# Changing an antibody Fv against an arthropod PNT domain

One helical arginine stood out in this site, because both chains of the starting antibody reached it. It belonged to the target, a PNT domain-containing protein from Arthropoda. Every structure and outcome described here was computed, not measured.

Target: MPAQVPPLTPGTNKKMTEALKASFASWEKEQIKLNIVKDPREWNETAVEHWLSWAIREFSLEGVKLQQFCMRGKDICAMGKEAFLARAPPFMGDILWEHLEILQKGVEYTDCYPP

Starting Fv: VH: QVQLQQSDAELVKPGASVKISCKASGYSFLIHGVHWVKQKPEQGLEWIGYIFPFFDYTKYNEKFKGKATLTADKSSSTAYMQLNSLTSEDSAVYFCKMGTEGYWGQGTTLTVSS VL: DIVMTQSQKFMSTSLGNRVSVTCKASQNLYYIFAWFQQKPGQSPKTLIYSIPLRTSGVPDRFTGSGSGTDFTLTINNVQSEDLAEYFCQQDLSLPVTFGGGTKLEIK

In silico complex, binder last:
């Protein structure tokens, strides 16, 4: 379907990027309440559903078809950006993928620099 | 913590228009949908529509197309709903709602009286 | 449109009791489901914004359960301030829809 919203790119509005950081902190709060592990590659299907449910609420997403994501976090992380964006609404898929990459990168940082 | 402050109650005559505001604070206004809800006594709640401020993207409940117009001022973090061609059926309390934890504004009472 | 059905319009209970408010959806909502409370003369207050997550500041005696199409709000140790109407909501699919409400009376 035609996107009324342009895709996110490296040169996309700095305000959007800063707002996304604040929103990603909201996931961390929810993740802790739900006792979901930080590494998305270790999420079971239920954790993936909670993550997507959070994103739908947080960003007022439309058209995310949760039945297309009945899989483990390992499988989502491994499918690649192109395949992921094909399953997600325009713009909103880019937000979700960026979040997923940040979560994976955050785990790698923690492993190298423990608290 | 999200705080939503709506404009004051309105008393207007049939046929007029009104513009209700919803100012958000403690929240990233640009990337969160602002939803509007109508509540009439004894008739429950009806979703009017939402606006996604970053792109001025709107969706309306079919029942309110032509009645409601949603806009946003990104610089003041304020969403607006304009209601046109008012009739007594538009008398209700109108709420804005926003945020992942579902925060509600305090409501704006609209009374349309001849 | 997703139809949200609260079959009990009124419920009555006593202080300290446990009460459950139910809501049925016409299709699978996963966890994209909310409960909110509206006290007389006040704006709604979200209690559960996604199953089972409580909004900040909501007492833990309010619990949300269920998934799919059948959802329950349980109020343990009912207090006098729980006199209110309780509504369910889905926002998985537009238009956003609400249940008809359940009014809780406290003897």

Binder residues are marked HC (heavy chain) or LC (light chain) and numbered sequentially along each chain. Unmarked residues are the target's.

## Step 1: HC Gly33→Ala, LC Ile32→Val

The backbone of HC Gly33 (CDR-H1) hydrogen-bonded to Ser60, and LC Ile32 (CDR-L1) lay against Ser53 and Ile56. The predicted effect on binding was a large improvement, and both changes were kept.

LC Val32 held the same partners, while HC Ala33 only grazed Ser60. The backbone of LC Tyr31 gained a hydrogen bond to Ser53. The smaller valine may have let CDR-L1 settle closer, though neither change was tested alone.

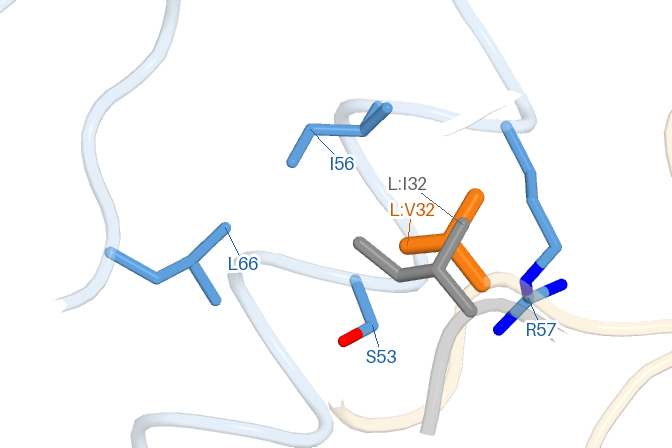
LC Ile32→Val, with the old side chain gray, the new one orange, and target Ser53, Ile56, Arg57 and Leu66 blue. Throughout, dashed lines are the polar contacts of just the one model drawn; the discussion ignores those that don't recur across predictions.

## Step 2: HC Leu30→Ile, LC Tyr30→Val, LC Tyr31→Asn

HC Leu30 touched Lys15. LC Tyr30 contacted Glu49, Leu66 and Gln67, and LC Tyr31 met Glu49, His50 and Ser53. These changes were predicted to weaken affinity sharply and were dropped.

No reliable complex emerged. Removing two broad rings plausibly cost CDR-L1 much of its contact surface.

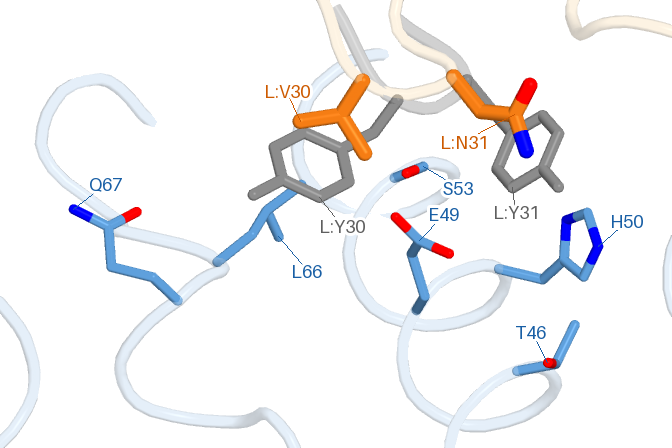
LC Tyr30→Val and LC Tyr31→Asn, with Glu49, His50, Ser53 and Leu66.

## Step 3: HC Phe52→Arg, HC Thr100→Leu, LC Tyr31→Gln

HC Phe52 (CDR-H2) rested on Phe59, HC Thr100 (CDR-H3) hydrogen-bonded to Glu58, and LC Tyr31 covered Glu49 and His50. The modelled binder was far less potent than the best design so far and was discarded.

Yet HC Arg52 formed a salt bridge with Glu62, HC Leu100 touched Trp54, Arg57 and Glu58, and LC Gln31 hydrogen-bonded to Glu49. Polar groups must shed water to bind, so their bonds may not have repaid the loss of two rings.

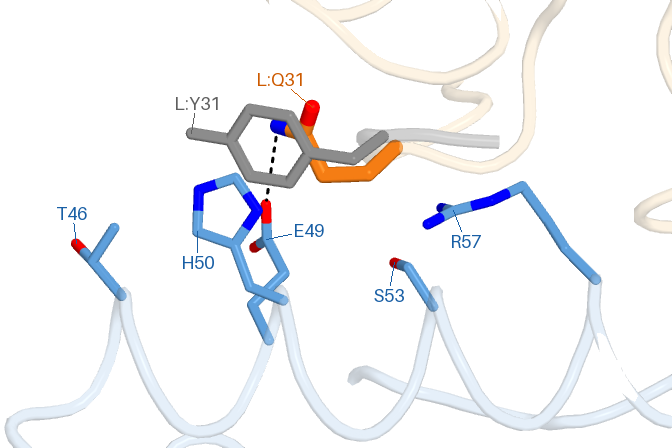
LC Tyr31→Gln, with Glu49, His50 and Ser53.

## Step 4: HC Tyr50→Leu, LC Tyr31→Asp, LC Leu92→Pro

HC Tyr50 hydrogen-bonded to Glu62, LC Tyr31 lay over Glu49 and His50, and LC Leu92 (CDR-L3) brushed Ile56, Leu61 and Leu66. With these changes, binding was expected to be severely compromised, so none was retained.

The placement was too uncertain to interpret. Leucine has no hydroxyl to offer Glu62, and aspartate could have repelled Glu49.

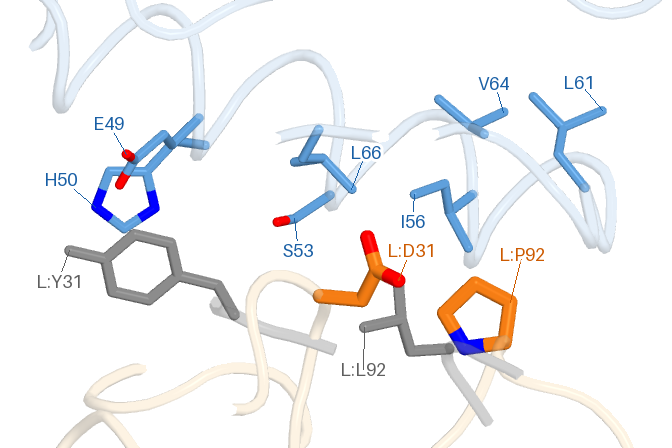
LC Tyr31→Asp and LC Leu92→Pro, laid onto the earlier pose, with Glu49, His50, Ile56 and Leu66.

## Step 5: HC His32→Arg, LC Leu94→Phe

HC His32 hydrogen-bonded to Glu58, and LC Leu94 touched Glu62. Predicted affinity afterwards stood above that of the best design so far, and both changes were carried forward.

HC Arg32 made a salt bridge with Glu58 and a hydrogen bond to Ser23, while LC Phe94 spread across Ser60 and Glu62. Either the full positive charge or the broader ring could explain the gain.

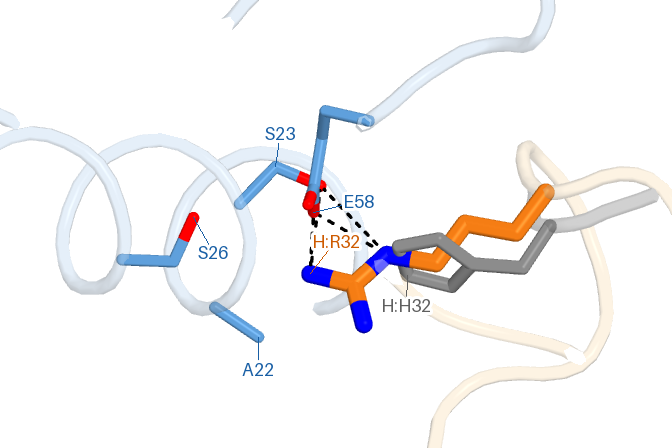
HC His32→Arg, with Ser23 and Glu58.

## Step 6: HC Leu30→Phe, LC Val32→Pro

HC Leu30 lay along Lys15 and Met16, and LC Val32 against Ser53 and Ile56. The computed effect on binding was a large reduction, and the pair was rejected.

The Fv could not be placed with confidence. Proline may have distorted CDR-L1, or phenylalanine may have crowded the target helix.

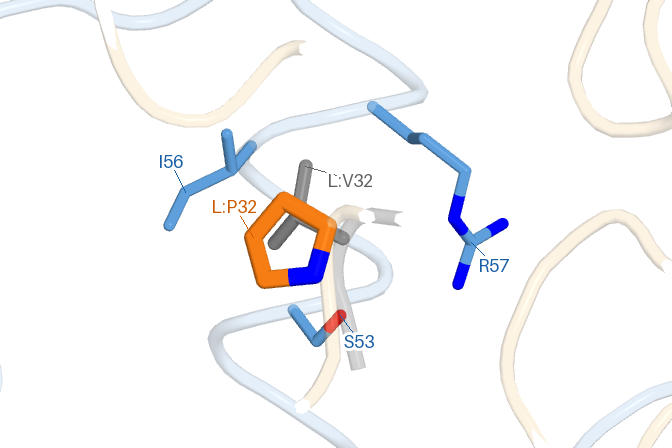
LC Val32→Pro, with Ser53, Ile56 and Arg57.

## Step 7: HC Phe54→Val, HC Thr100→Tyr

HC Phe54 sat among Val5, Pro6, Leu8, Thr12, Met16 and Phe91, while HC Thr100 touched Glu58. These changes weakened predicted affinity and were set aside.

HC Val54 only skimmed Thr12 and Met16, and HC Tyr100 turned to Ser26 and Lys29. Valine was probably too small for this largely hydrophobic patch.

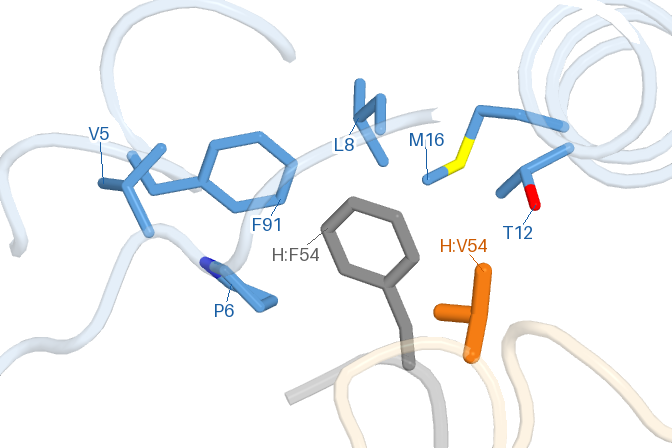
HC Phe54→Val, with Val5, Pro6, Leu8, Thr12, Met16 and Phe91.

## Step 8: LC Ser50→Gly, LC Arg54→Tyr

In CDR-L2, LC Ser50 lightly touched Glu30 and Arg57, as LC Arg54 did Lys33. The changes were predicted to render the binder less potent and were not kept.

The new residues stayed marginal, at Arg57 and Lys33 respectively, and HC Arg32 lost its bond to Ser23. The local contacts did not explain the decline.

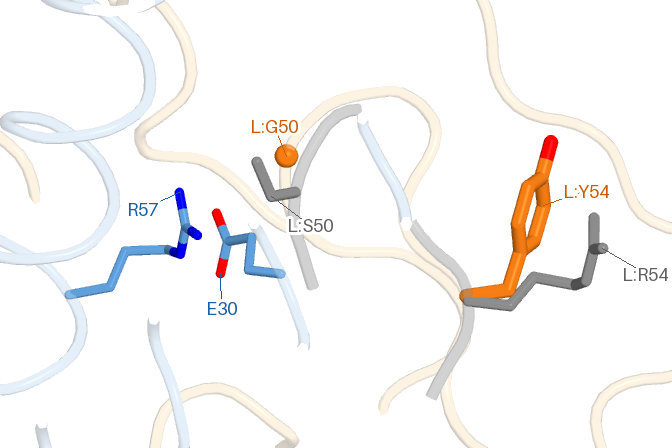
LC Ser50→Gly and LC Arg54→Tyr, with Glu30 and Arg57.

## Step 9: HC Arg32→Ser, HC Phe52→Leu, LC Leu53→Phe

HC Arg32 engaged Glu58 and Ser23, HC Phe52 touched Met1, and LC Leu53 lay on Glu30, Lys33 and Leu34. With these changes, modelled binding was badly compromised, and they were abandoned.

HC Ser32 made no lasting contact, HC Leu52 just reached Phe59, and LC Phe53 kept the leucine's partners. The lost salt bridge and the lost HC ring were the likelier causes.

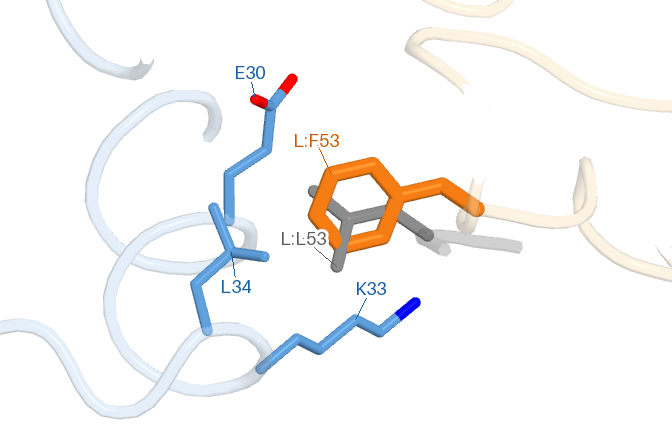
LC Leu53→Phe, with Glu30, Lys33 and Leu34.

## Step 10: HC Phe55→Leu, HC Thr100→Ala, LC Val96→Ser

HC Phe55 contacted Met1, Pro2 and Phe91, HC Thr100 touched Glu58, and LC Val96 had no consistent partner. Computed affinity stood above that of the best design so far, and all three changes were adopted.

HC Leu55 met Pro2, Val5 and Phe91, while LC Ser96 still had no partner. HC Ala100 hydrogen-bonded through its backbone to Arg57 and Glu58. Its small side chain may have allowed a closer approach, although its contribution was not isolated.

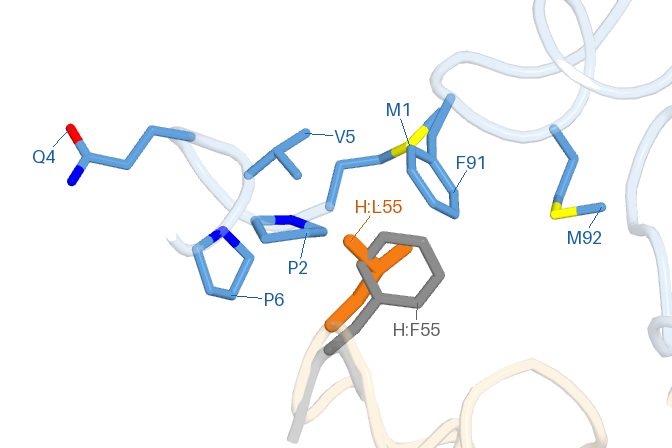
HC Phe55→Leu, with Met1, Pro2, Val5 and Phe91.

## Step 11: HC Ile31→Phe, HC Tyr57→Ile, LC Leu53→Arg

HC Ile31 nestled among Met16, Ala19, Leu20 and Phe59. HC Tyr57 touched Met1 and hydrogen-bonded to Glu62, and LC Leu53 covered Glu30, Lys33 and Leu34. The predicted effect on binding was a steep reduction, so the set was dropped.

HC Phe31 missed Phe59, HC Ile57 lost both partners, and LC Arg53 paired with Glu30 but left Leu34. One salt bridge, made beside the like charges of Lys29 and Lys33, apparently could not offset these losses.

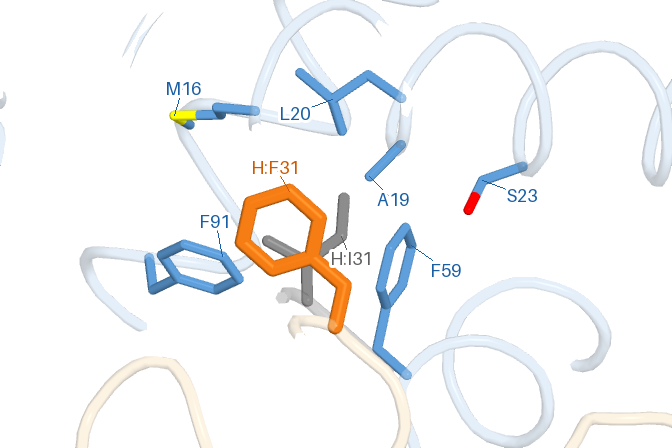
HC Ile31→Phe, with Met16, Ala19, Leu20 and Phe59.

## Step 12: HC Tyr50→Ser, HC Gly99→Asn

HC Tyr50 rested on Ser60 and hydrogen-bonded to Glu62, while HC Gly99 grazed Arg57 and Glu58. The pair weakened modelled affinity and was discarded.

HC Ser50 fell out of contact, and HC Asn99 only brushed Arg57. Serine kept a hydroxyl but presumably lacked the length to bring it to Glu62.

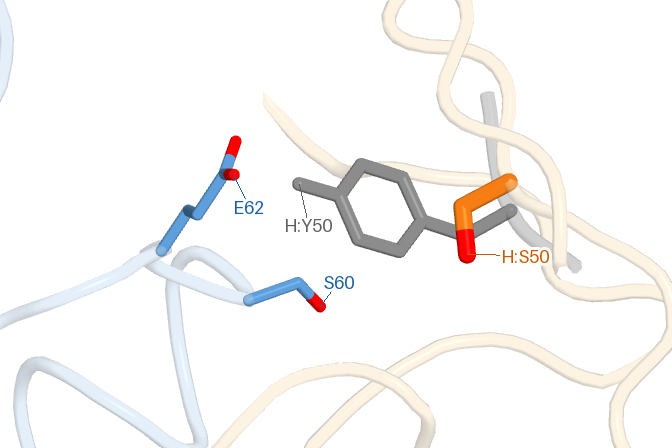
HC Tyr50→Ser, with Ser60 and Glu62.

## Step 13: HC Ile31→Met, LC Phe33→Ile, LC Ser50→Ala

HC Ile31 touched Met16, Ala19, Leu20 and Phe59, and LC Phe33 skimmed Arg57. LC Ser50 by now hydrogen-bonded to Glu30 and Arg57. The resulting binder was expected to be less potent and was not retained.

HC Met31 traded Phe59 for Phe91, LC Ile33 lost contact, and LC Ala50 made neither hydrogen bond. The missing hydroxyl may have mattered, since glycine also lacked it in step 8.

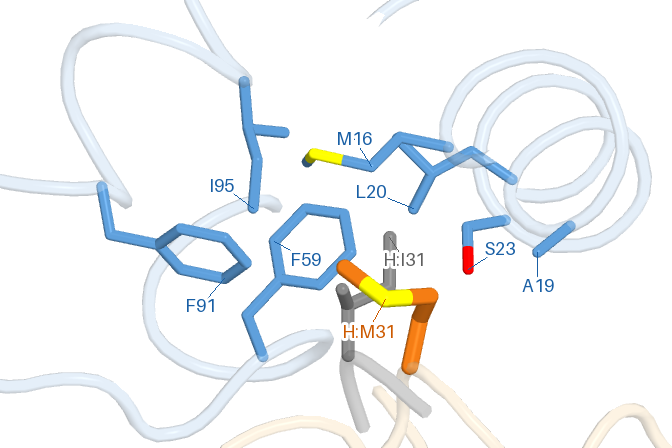
HC Ile31→Met, with Met16, Leu20, Phe59 and Phe91.

## Step 14: HC Arg32→Gln, HC Gly99→Trp, LC Phe33→Leu

HC Arg32 formed its salt bridge with Glu58. HC Gly99 and LC Phe33 both bordered Arg57. With these changes, predicted binding was heavily compromised, and they were rejected.

No dependable binding arrangement was found. Glutamine removed the charge facing Glu58, and tryptophan probably had too little room.

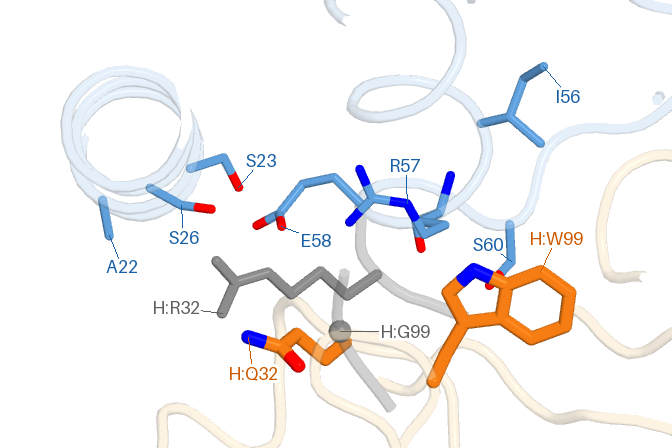
HC Arg32→Gln and HC Gly99→Trp, with Ser23, Arg57 and Glu58.

## Step 15: HC Ser28→Ala, HC Leu55→Val

HC Ser28 touched Ala19, and HC Leu55 contacted Pro2, Val5 and Phe91. Predicted affinity stood about level with that of the best design so far, which stayed in place.

HC Ala28 grazed Ala19 and Ala22, and HC Val55 kept Pro2 and Val5 but not Phe91. Both positions seemed to tolerate modest trimming.

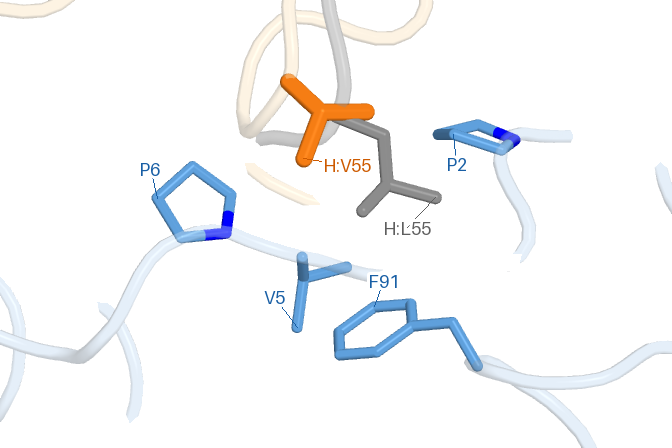
HC Leu55→Val, with Pro2, Val5 and Phe91.

## Step 16: HC Ala100→Leu, LC Asp91→Phe

HC Ala100 made backbone hydrogen bonds to Arg57 and Glu58, and LC Asp91 brushed Ile56. The computed effect on binding was a reduction, and neither change was kept.

HC Leu100 touched only Arg57, without those bonds, and the salt bridge from HC Glu101 to Lys29 disappeared. LC Phe91 remained marginal. The extra bulk may have displaced CDR-H3.

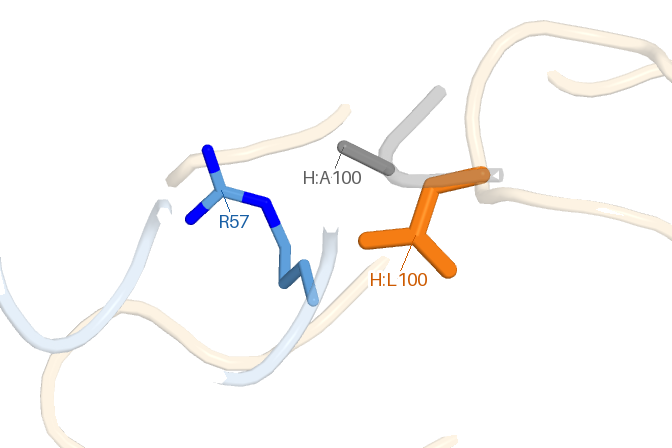
HC Ala100→Leu beside Arg57, with the old binder laid onto the new pose.

## The final design

The best design came from step 10 and also carried the changes of steps 1 and 5. It was predicted to bind far better than the start, with a confidently modelled interface.

Final Fv: VH: QVQLQQSDAELVKPGASVKISCKASGYSFLIRAVHWVKQKPEQGLEWIGYIFPFLDYTKYNEKFKGKATLTADKSSSTAYMQLNSLTSEDSAVYFCKMGAEGYWGQGTTLTVSS VL: DIVMTQSQKFMSTSLGNRVSVTCKASQNLYYVFAWFQQKPGQSPKTLIYSIPLRTSGVPDRFTGSGSGTDFTLTINNVQSEDLAEYFCQQDLSFPSTFGGGTKLEIK

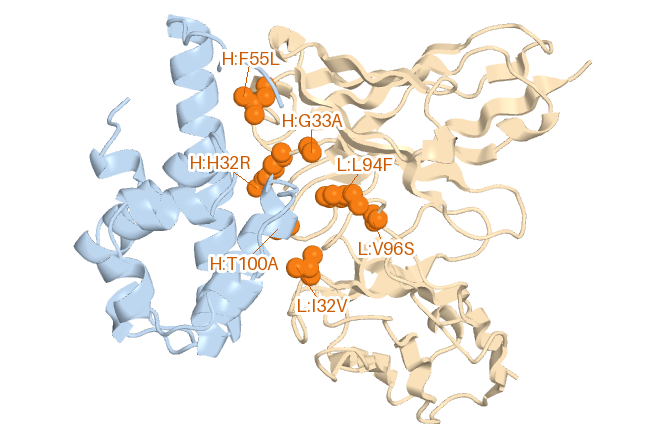
The final complex, with the target pale blue, the binder pale orange, and side chains changed from the start as orange spheres.

## What this target wants from a binder

Because changes always came in groups, preferences at single positions remain inferences. Around Arg57 and Glu58, the predictions favored a positive HC Arg32, a small HC Ala100 beside HC Gly99, and a hydroxyl at LC Ser50. At the hydrophobic patch around Met16 and Phe91, they favored branched HC Ile31 and aromatic HC Phe52 and HC Phe54, with leucine or valine sufficient at HC position 55.

Near Ser60 and Glu62, the preferred side chains were long hydrogen-bond donors at HC Tyr50 and HC Tyr57, and a ring at LC Phe94. Along the helix from Glu49 to Ile56, they were the rings of LC Tyr30 and LC Tyr31 and a compact LC Val32.

The predictions argued against bulk at HC positions 99 and 100, proline at LC position 32, losing the charge facing Glu58, and trading these aromatic contacts for polar ones.